# Designing a nanobody against a DUF4398 domain-containing protein

A helical surface that mixes acidic and nonpolar side chains poses a chemical problem. Covering leucines is favorable, but covering a nearby glutamate strips away water that the binder must replace with polar partners. This site belongs to a DUF4398 domain-containing protein from unclassified Betaproteobacteria.

Target sequence: MISIFRRLTFIFLISQLTTISAFGQSDIQNRAESALAEARSLNEKARIGGARWIIAEEHLLAAEELVSNQLYSDGLETANKAIHFFTLGLKQKKEPLYEHR

Starting nanobody: DVQLVESGGGLVQAGGSLRLSCAASGFTVSDYSMYWGRQAPGKGREWVSGILAIGDIRAYASSVKGRFTISRDNAKNTLYLQMNNLKPEDTALYYCVKPKRPSFPRGTMNDENFYWGQGTQVTVSS

The predicted pose of the binder on its target:
Amino acid sequence: MISIFRRLTFIFLISQLTTISAFGQSDIQNRAESALAEARSLNEKARIGGARWIIAEEHLLAAEELVSNQLYSDGLETANKAIHFFTLGLKQKKEPLYEHR
Amino acid sequence: DVQLVESGGGLVQAGGSLRLSCAASGFTVSDYSMYWGRQAPGKGREWVSGILAIGDIRAYASSVKGRFTISRDNAKNTLYLQMNNLKPEDTALYYCVKPKRPSFPRGTMNDENFYWGQGTQVTVSS
């Protein structure tokens, strides 16, 4: 049992090195889809609350397009930017510091 | 009529460079998200790179990121793919791809929504 477990661990590590793009793509896909789902939820909150910034919506639309085209790494980055801008818009509405342009 | 004409493919040694061009007609390239796709022998089609209408956001498949650069020249109505440090696994038929609408509809990807060029062959020898 221990010998088999060590061999499986070693083979798994070597397989990761030789198939990084395929294995990494599966992980990055899940992260991109999760970020996209969060951005969609924030978009709805911002829409209802009258706090939706154009730049946030633009990044959400771009992230939707990138993820749909399996460009997950840049889709994730873009979705995170959408989350950031939605969050800023919602925070400014609750705690206004100055008028946002 | 929408036309997409790819050129610049060829045979190159591993580590070499090629620049693909896509001459577009029937529409203004800068008004649309534009893509490069490819199909290796015996494999399905995959997206390689995109340049989005929104903010000229550029995106790449993980396998080509850092080696390929997408760009467009609006004066020439032409899309480009600069391919550096080419590898044998980059061997494929490369397609210029245009969505039918300026931005890809949310949550949808299929051939019904895209125009595909005829493709240009890239062959990378070891």
């Amino acid at each position: 049992m221990i010998s088999i477990f060590r061999r499986l661990t070693f083979i798994f590590l070597i397989s990761q090195l030789t198939t990084i793009s395929a294995f990494g793509q599966s992980d990055i896909q899940n992260r991109a889809e999760s970020a996209l789902a969060e951005a969609r939820s924030l978009n709805e909150k911002a829409r209802i609350g009258g706090a939706r910034w154009i730049i946030a919506e633009e990044h959400l639309l771009a992230a939707e397009e990138l993820v749909s085209n399996q460009l997950y790494s840049d889709g994730l980055e873009t979705a995170n930017k959408a989350i950031h801008f939605f969050t800023l818009g919602l925070k400014q509405k609750k705690e206004p510091l100055y008028e946002h342009r | 009529d929408v036309q997409l004409v790819e050129s610049g493919g060829g045979l190159v040694q591993a580590g070499g460079s090629l620049r693909l061009s896509c001459a577009a007609s029937g529409f203004t390239v800068s008004d649309y998200s534009m893509y490069w796709g490819r199909q290796a022998p015996g494999k399905g089609r995959e997206w390689v790179s995109g340049i989005l209408a929104i903010g000229d956001i550029r995106a790449y498949a993980s396998s080509v990121k850092g080696r390929f650069t997408i760009s467009r020249d609006n004066a020439k109505n032409t899309l480009y793919l600069q391919m550096n440090n080419l590898k044998p696994e980059d061997t494929a038929l490369y397609y210029c791809v245009k969505p039918k609408r300026p931005s890809f509809p949310r949550g949808t990807m299929n051939d019904e929504n895209f125009y595909w060029g005829q493709g240009t062959q890239v062959t990378v020898s070891s």

All structures and outcomes are computed rather than measured, with changes in binding judged by how a structure prediction model scores each interface. Numbering is sequential along each chain, not an antibody scheme.

Initially, the binder's Ser33 and Tyr35, in the CDR1 loop, hydrogen-bond to target Glu65. In CDR2, Leu52 and Ile54 cover target residues between Glu58 and Leu66, while Met109 in CDR3 rests against target Ser68 and Asn69. Mutations are always in the binder. Each candidate is built on and compared with the current lead, the best design so far.

## Ser33Gln, Arg106Gly and Thr108Leu

Ser33 hydrogen-bonds to target Glu65, while Arg106 and Thr108 graze target Glu64 and Ser68, respectively. The candidate ranks far below the starting design, and the model cannot place it reliably. Glutamine may be too long for the serine's bond, though any of these mutations could be responsible.

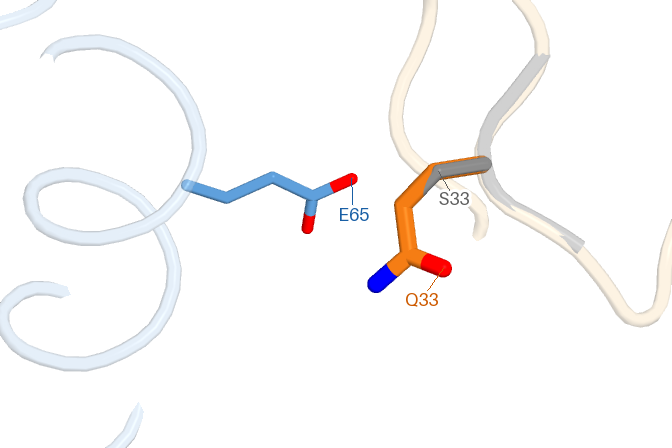
Ser33Gln beside target Glu65, overlaid on the earlier pose, with the old side chain gray, the new one orange and target residues blue. In every panel, a dashed line is a polar contact in that particular model; the description keeps to bonds found in a majority of the models.

## Ser33Gly, Leu52Lys and Ser103Thr

Ser33 bonds to target Glu65, Ser103 brushes it, and Leu52 covers target Ala62, Glu65 and Leu66. By the score, this combination is far inferior. No dependable pose emerges, plausibly because a hydroxyl is lost and a charge lands on a largely nonpolar patch.

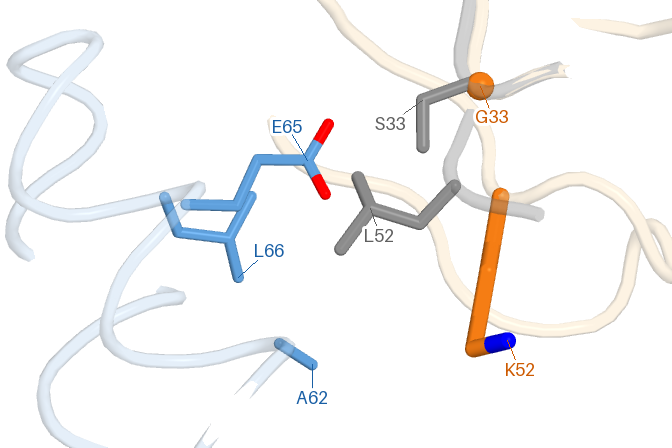
Leu52Lys and Ser33Gly with target Ala62, Glu65 and Leu66.

## Tyr35Trp, Gly55Leu and Phe104Gly

Tyr35 hydrogen-bonds to target Glu65 and Asn69 and touches Leu71. Gly55 has no steady partner, and Phe104 skims target Glu65. The candidate scores above the starting design and becomes the current lead.

Leu55 now lies against target Glu58 and His59, and Ile54 also reaches target Ala62. Trp35 keeps only faint contacts, Gly104 has no steady ones, and binder Trp47 and Ala59 lose some packing. The added CDR2 coverage may outweigh these losses, but no mutation is tested alone.

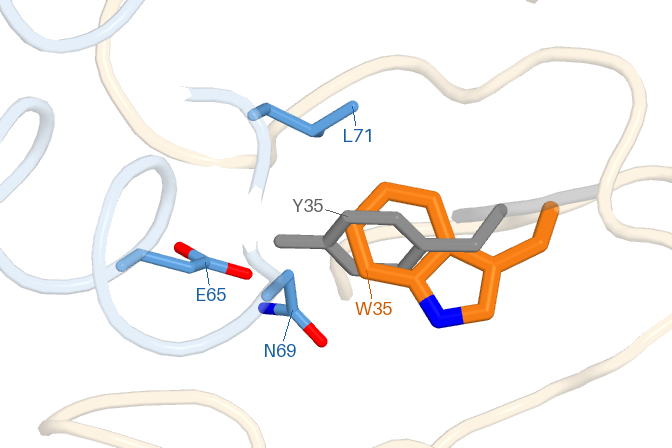
Tyr35Trp with target Glu65, Asn69 and Leu71.

## Leu55Met and Gly107Asp

Leu55 covers target Glu58 and His59, whereas Gly107 lacks a steady contact. This pair ranks far lower than the current lead and leaves the pose uncertain. Aspartate may be repelled by the acidic helix, and flexible methionine may fit less snugly than leucine.

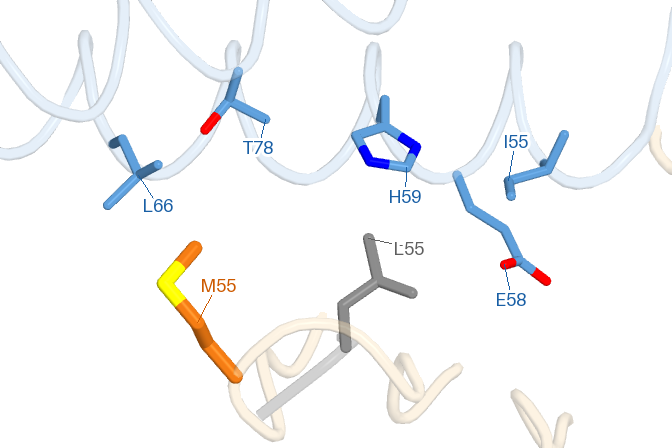
Leu55Met with target Ile55, Glu58, His59, Leu66 and Thr78.

## Leu52Val and Leu55Ile

Leu52 sits on target Ala62, Glu65 and Leu66, and Leu55 on target Glu58 and His59. The score falls far below the lead's, with no reliable placement. Both replacements stay nonpolar but branch closer to the backbone, suggesting that shape matters at one or both positions.

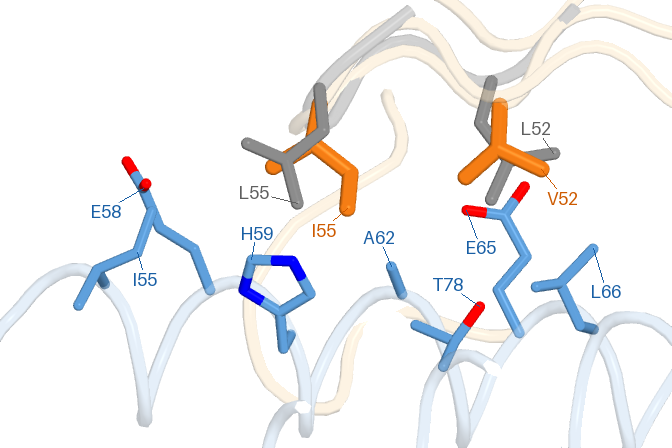
Leu55Ile and Leu52Val with target residues including Glu58, His59, Ala62 and Leu66.

## Leu55Ala, Arg106Gly and Gly107Lys

In the current lead, Arg106 forms a salt bridge with target Glu65, Leu55 meets target Glu58 and His59, and Gly107 has no steady partner. The candidate is far inferior by the score. Its pose is unresolved, but lysine apparently cannot make up for removing both the arginine and most of the leucine side chain.

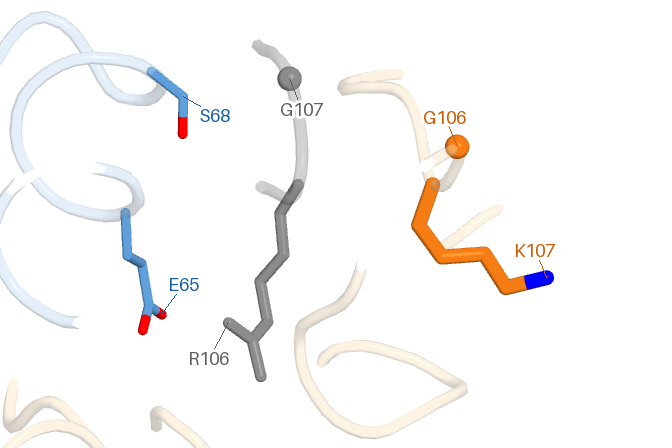
Arg106Gly and Gly107Lys with target Glu65 and Ser68.

## Leu52Thr and Gly107Val

Leu52 spans target Ala62, Glu65 and Leu66, while Gly107 makes no lasting contact. The result ranks far lower and cannot be placed with confidence. Threonine probably covers the patch poorly, and valine may restrict the CDR3 backbone.

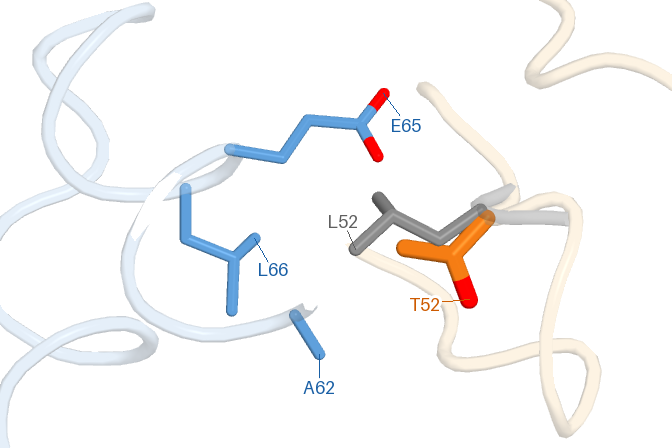
Leu52Thr with target Ala62, Glu65 and Leu66.

## Leu52Phe, Ile57Thr and Ala59Phe

Leu52 and Ile57 both touch target Leu66, and Ala59 just reaches target Leu71 and Asp74. This candidate scores far below the lead. No trustworthy pose is available, but the rings may crowd the helix while threonine gives up nonpolar surface.

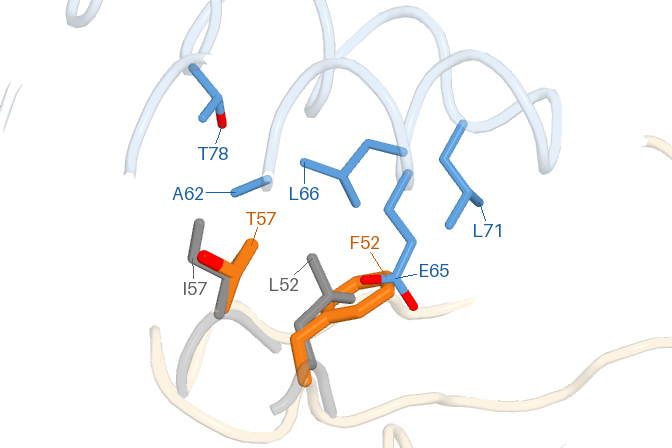
Leu52Phe and Ile57Thr with target Ala62, Glu65, Leu66, Leu71 and Thr78.

## Leu52Ser, Ile54Val and Gly107Arg

Leu52 and Ile54 together cover target Glu58, Leu61, Ala62, Glu65 and Leu66; Gly107 holds no steady contact. Ranking far lower, the candidate has no settled pose. Shortening both CDR2 side chains likely thins the nonpolar contact, although arginine could also disturb CDR3.

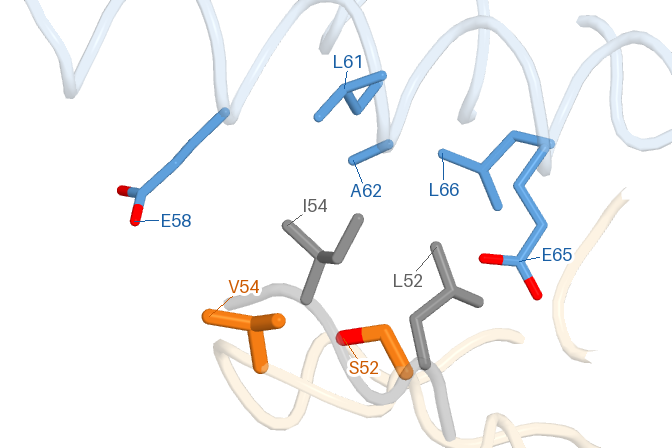
Leu52Ser and Ile54Val with target Glu58, Leu61, Ala62, Glu65 and Leu66.

## Val29Phe, Gly107Ser and Glu112Pro

None of the original residues touches the target steadily. The candidate is superior by the score, so all three mutations pass into the current lead.

The pose shifts, and Ser107 lies against target Glu65, hydrogen-bonds to it and makes a backbone hydrogen bond with target Asn69. Ser103 also bonds to that glutamate, and Trp35 settles against target Asn69 and Leu71. A small hydroxyl suits a partly covered carboxylate, which may explain the gain. Phe29 and Pro112 have no steady target contacts but could contribute by shaping the loops.

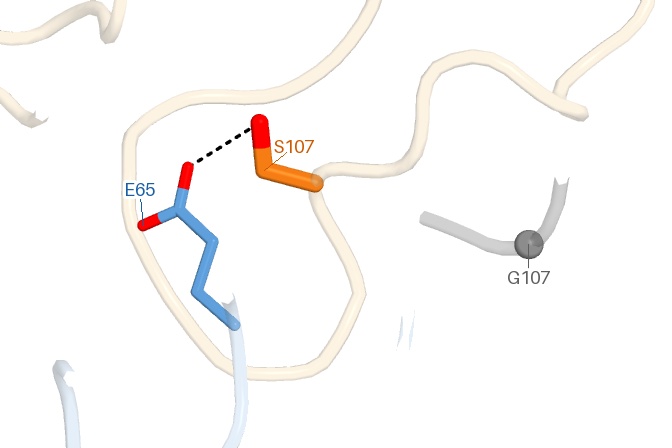
Gly107Ser with target Glu65, the earlier binder overlaid on the candidate's pose.

## Leu52Met, Ser107Asn and Pro112Gln

Leu52 covers target Ala62, Glu65 and Leu66, Ser107 bonds to target Glu65 and Asn69, and Pro112 has no steady partner. The candidate ranks far below the lead.

In a shifted pose, Met52 keeps the same neighbors and Asn107 still bonds to target Glu65, but its backbone bond moves to target Ser68. Trp35 loses target Leu71, and Gly104 loses its backbone bond to target Glu65, although Met109 gains packing against target Asn69. Similar chemistry seems insufficient when the surrounding geometry changes.

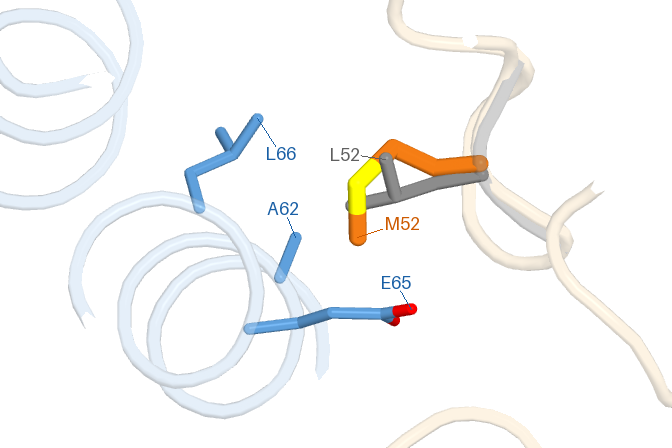
Leu52Met with target Ala62, Glu65 and Leu66.

## Ile54Asn and Ser107Arg

Ile54 rests on target Glu58, Leu61 and Ala62, and Ser107 bonds to target Glu65 and Asn69. The pair is far inferior by the score, without a credible pose. Asparagine may be too polar for its patch, and arginine too bulky despite its complementary charge.

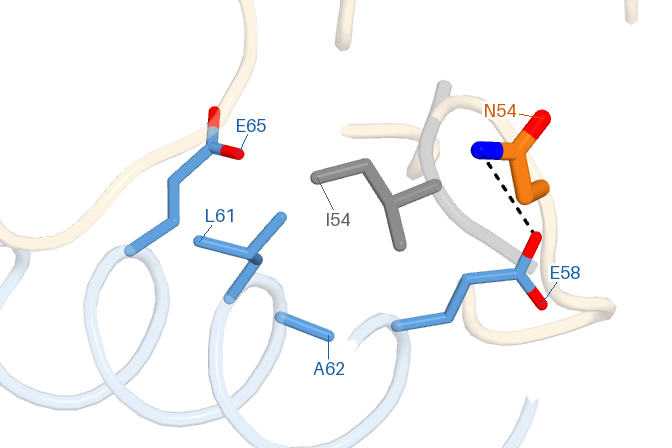
Ile54Asn with target Glu58, Leu61, Ala62 and Glu65.

## Leu52Ile, Arg58Leu and Ala59Trp

Leu52 contacts target Ala62, Glu65 and Leu66. Arg58 and Ala59 graze target Asp74, with Ala59 also near target Leu71. The candidate scores far lower and its placement is uncertain. Altered branching, a lost positive charge and tryptophan's bulk are all possible causes.

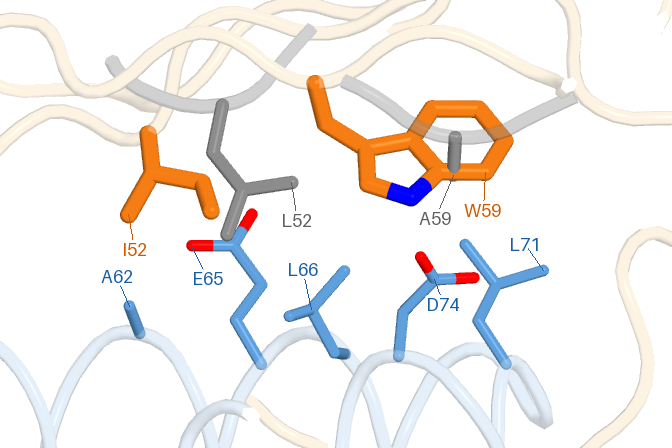
Leu52Ile and Ala59Trp with target Ala62, Glu65, Leu66, Leu71 and Asp74.

## Ser33Leu, Gly104Asp and Phe114Tyr

Ser33 and the Gly104 backbone hydrogen-bond to target Glu65, while Phe114 has no lasting contact. This set ranks far lower, and the model finds no convincing pose. Removing a donor and adding a negative charge near the glutamate probably make it harder to bury.

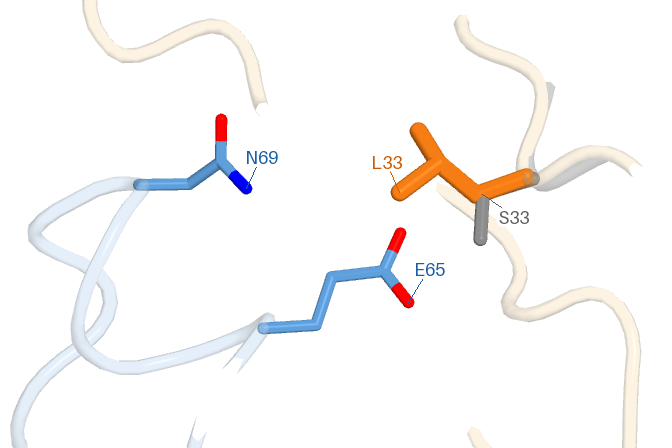
Ser33Leu with target Glu65 and Asn69.

## Ser103Gly and Met109Leu

Ser103 hydrogen-bonds to target Glu65, and Met109 makes a backbone bond with target Asn69. The score drops far below the lead's. The pose shifts, neither new residue holds a contact, and Gly104 and Pro105 lose their backbone bonds to target Glu65 and Ser68. This spreading loss suggests that CDR3 works as a unit.

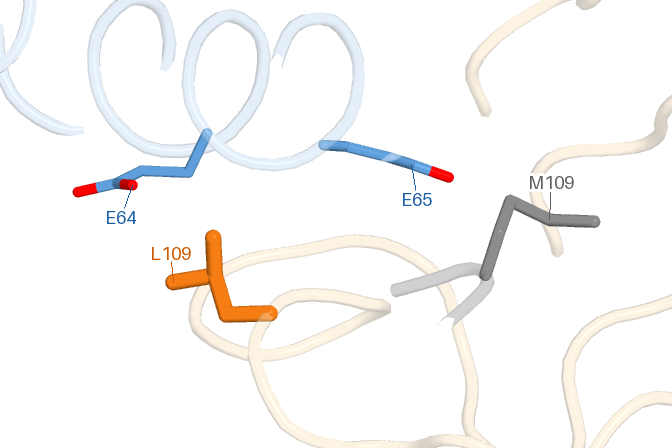
Met109Leu with target Glu64 and Glu65, the earlier binder overlaid on the candidate's pose.

## Leu55Gly, Gly104Phe and Pro105Arg

Leu55 covers target Glu58 and His59, and Gly104 bonds to target Glu65. Pro105 lies against target Leu61 and Glu64, with a backbone bond to target Ser68. The candidate proves far inferior by the score and lacks a reliable pose. Gly55 and Phe104 are both present in the starting design, so the trouble may lie in losing proline or in fitting phenylalanine into the repositioned loop.

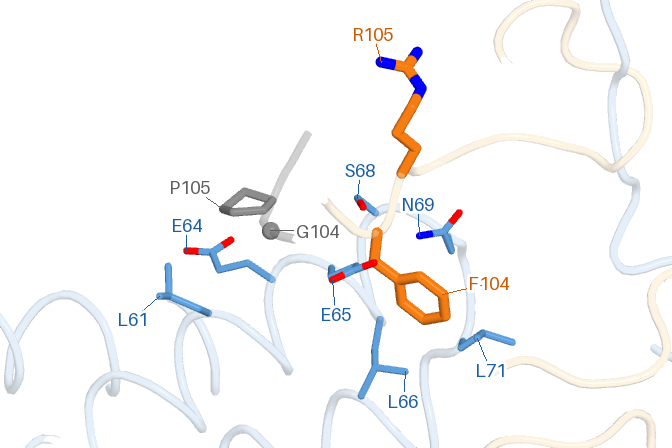
Pro105Arg and Gly104Phe with target residues including Leu61, Glu64, Glu65 and Ser68.

## Ser103Gly, Ser107Leu and Asn113Tyr

Both serines hydrogen-bond to target Glu65, whereas Asn113 has no steady partner. This candidate ranks far lower, with its pose undetermined. Neither glycine nor leucine offers a hydroxyl, which likely leaves the carboxylate short of partners.

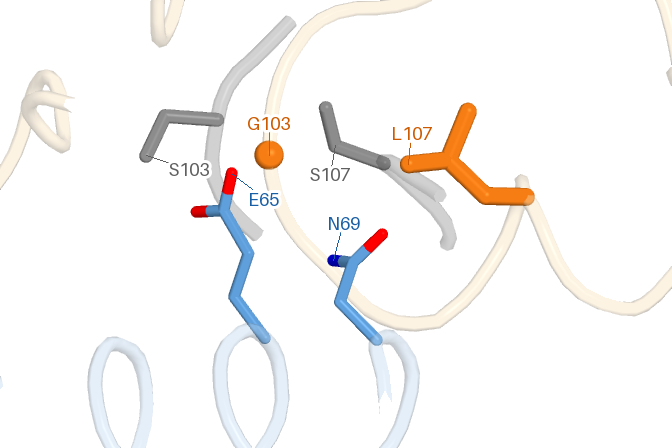
Ser107Leu and Ser103Gly with target Glu65 and Asn69.

## Ser103Arg and Ser107Asp

These serines share target Glu65, and Ser107 also bonds to target Asn69. The candidate scores below the current lead. In a shifted pose, Arg103 forms a salt bridge with the glutamate, but Asp107 has no steady contact, and binder Trp35, Gly104 and Pro105 lose interactions. The salt bridge seems to compensate only partly.

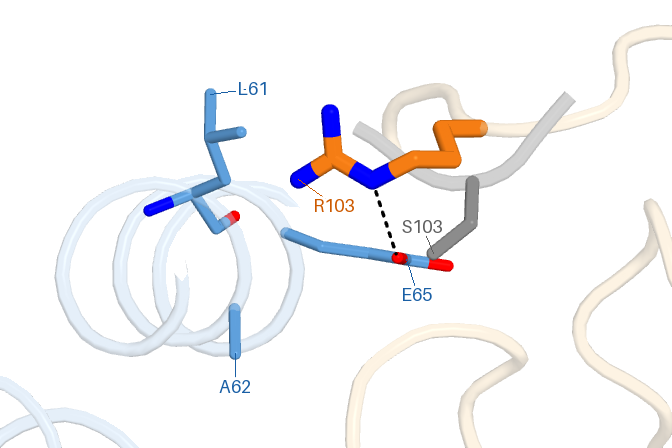
Ser103Arg with target Leu61, Ala62 and Glu65.

## Asp56Gly and Val97Ile

Neither Asp56 in CDR2 nor Val97 at the base of CDR3 contacts the target steadily. The pair ranks higher and becomes the current lead. The pose shifts, yet neither new residue gains a partner, so contacts do not explain the result. Removing a negative charge near an acidic surface may help, as may altered packing within the binder.

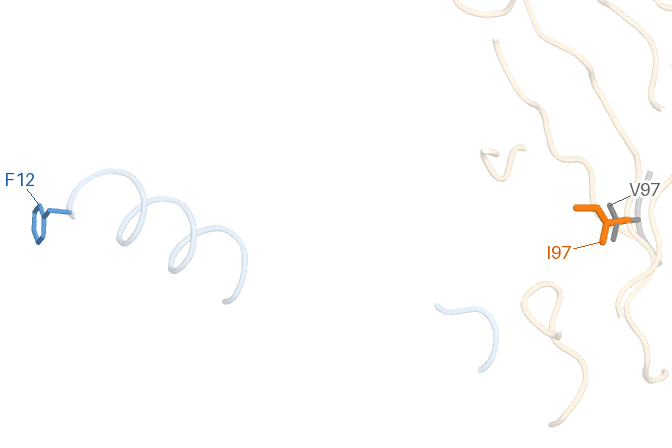
Val97Ile with target Phe12.

## The final design and what the target favors

The last candidate is the best overall and ranks far above the start, with a confidently predicted interface. It carries Val29Phe, Tyr35Trp, Gly55Leu, Asp56Gly, Val97Ile, Phe104Gly, Gly107Ser and Glu112Pro.

Final sequence: DVQLVESGGGLVQAGGSLRLSCAASGFTFSDYSMWWGRQAPGKGREWVSGILAILGIRAYASSVKGRFTISRDNAKNTLYLQMNNLKPEDTALYYCIKPKRPSGPRSTMNDPNFYWGQGTQVTVSS

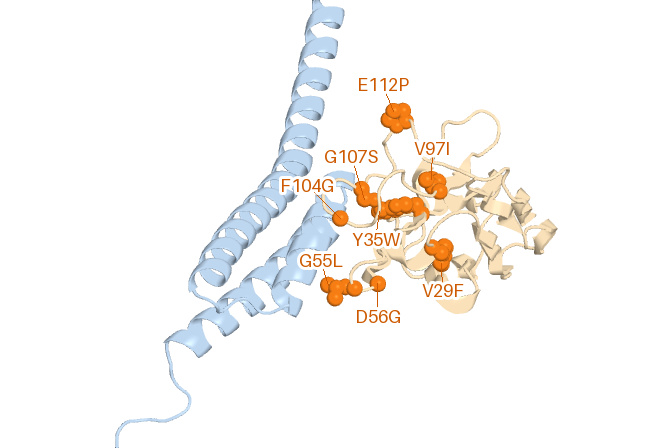
The final complex, with the target pale blue, the binder pale orange and side chains that differ from the start as orange spheres.

The predictions favor small, neutral hydrogen-bond donors around target Glu65, supplied by binder Ser33, Ser103, Ser107 and the Gly104 backbone. Binder Pro105, Ser107 and Met109 add backbone bonds to target Ser68 and Asn69, apparently holding CDR3 along the helix.

Around this polar center, they favor closely fitting nonpolar side chains: Leu52 over target Ala62 and Leu66, Ile54 over target Glu58 and Leu61, and Leu55 against target Glu58 and His59. Binder Trp35 and Trp47 cover target Leu71.

They disfavor replacing those CDR2 residues, even with close relatives, and putting bulk or charge in place of the serines. Because every candidate combines mutations, these preferences are inferred from patterns across the series.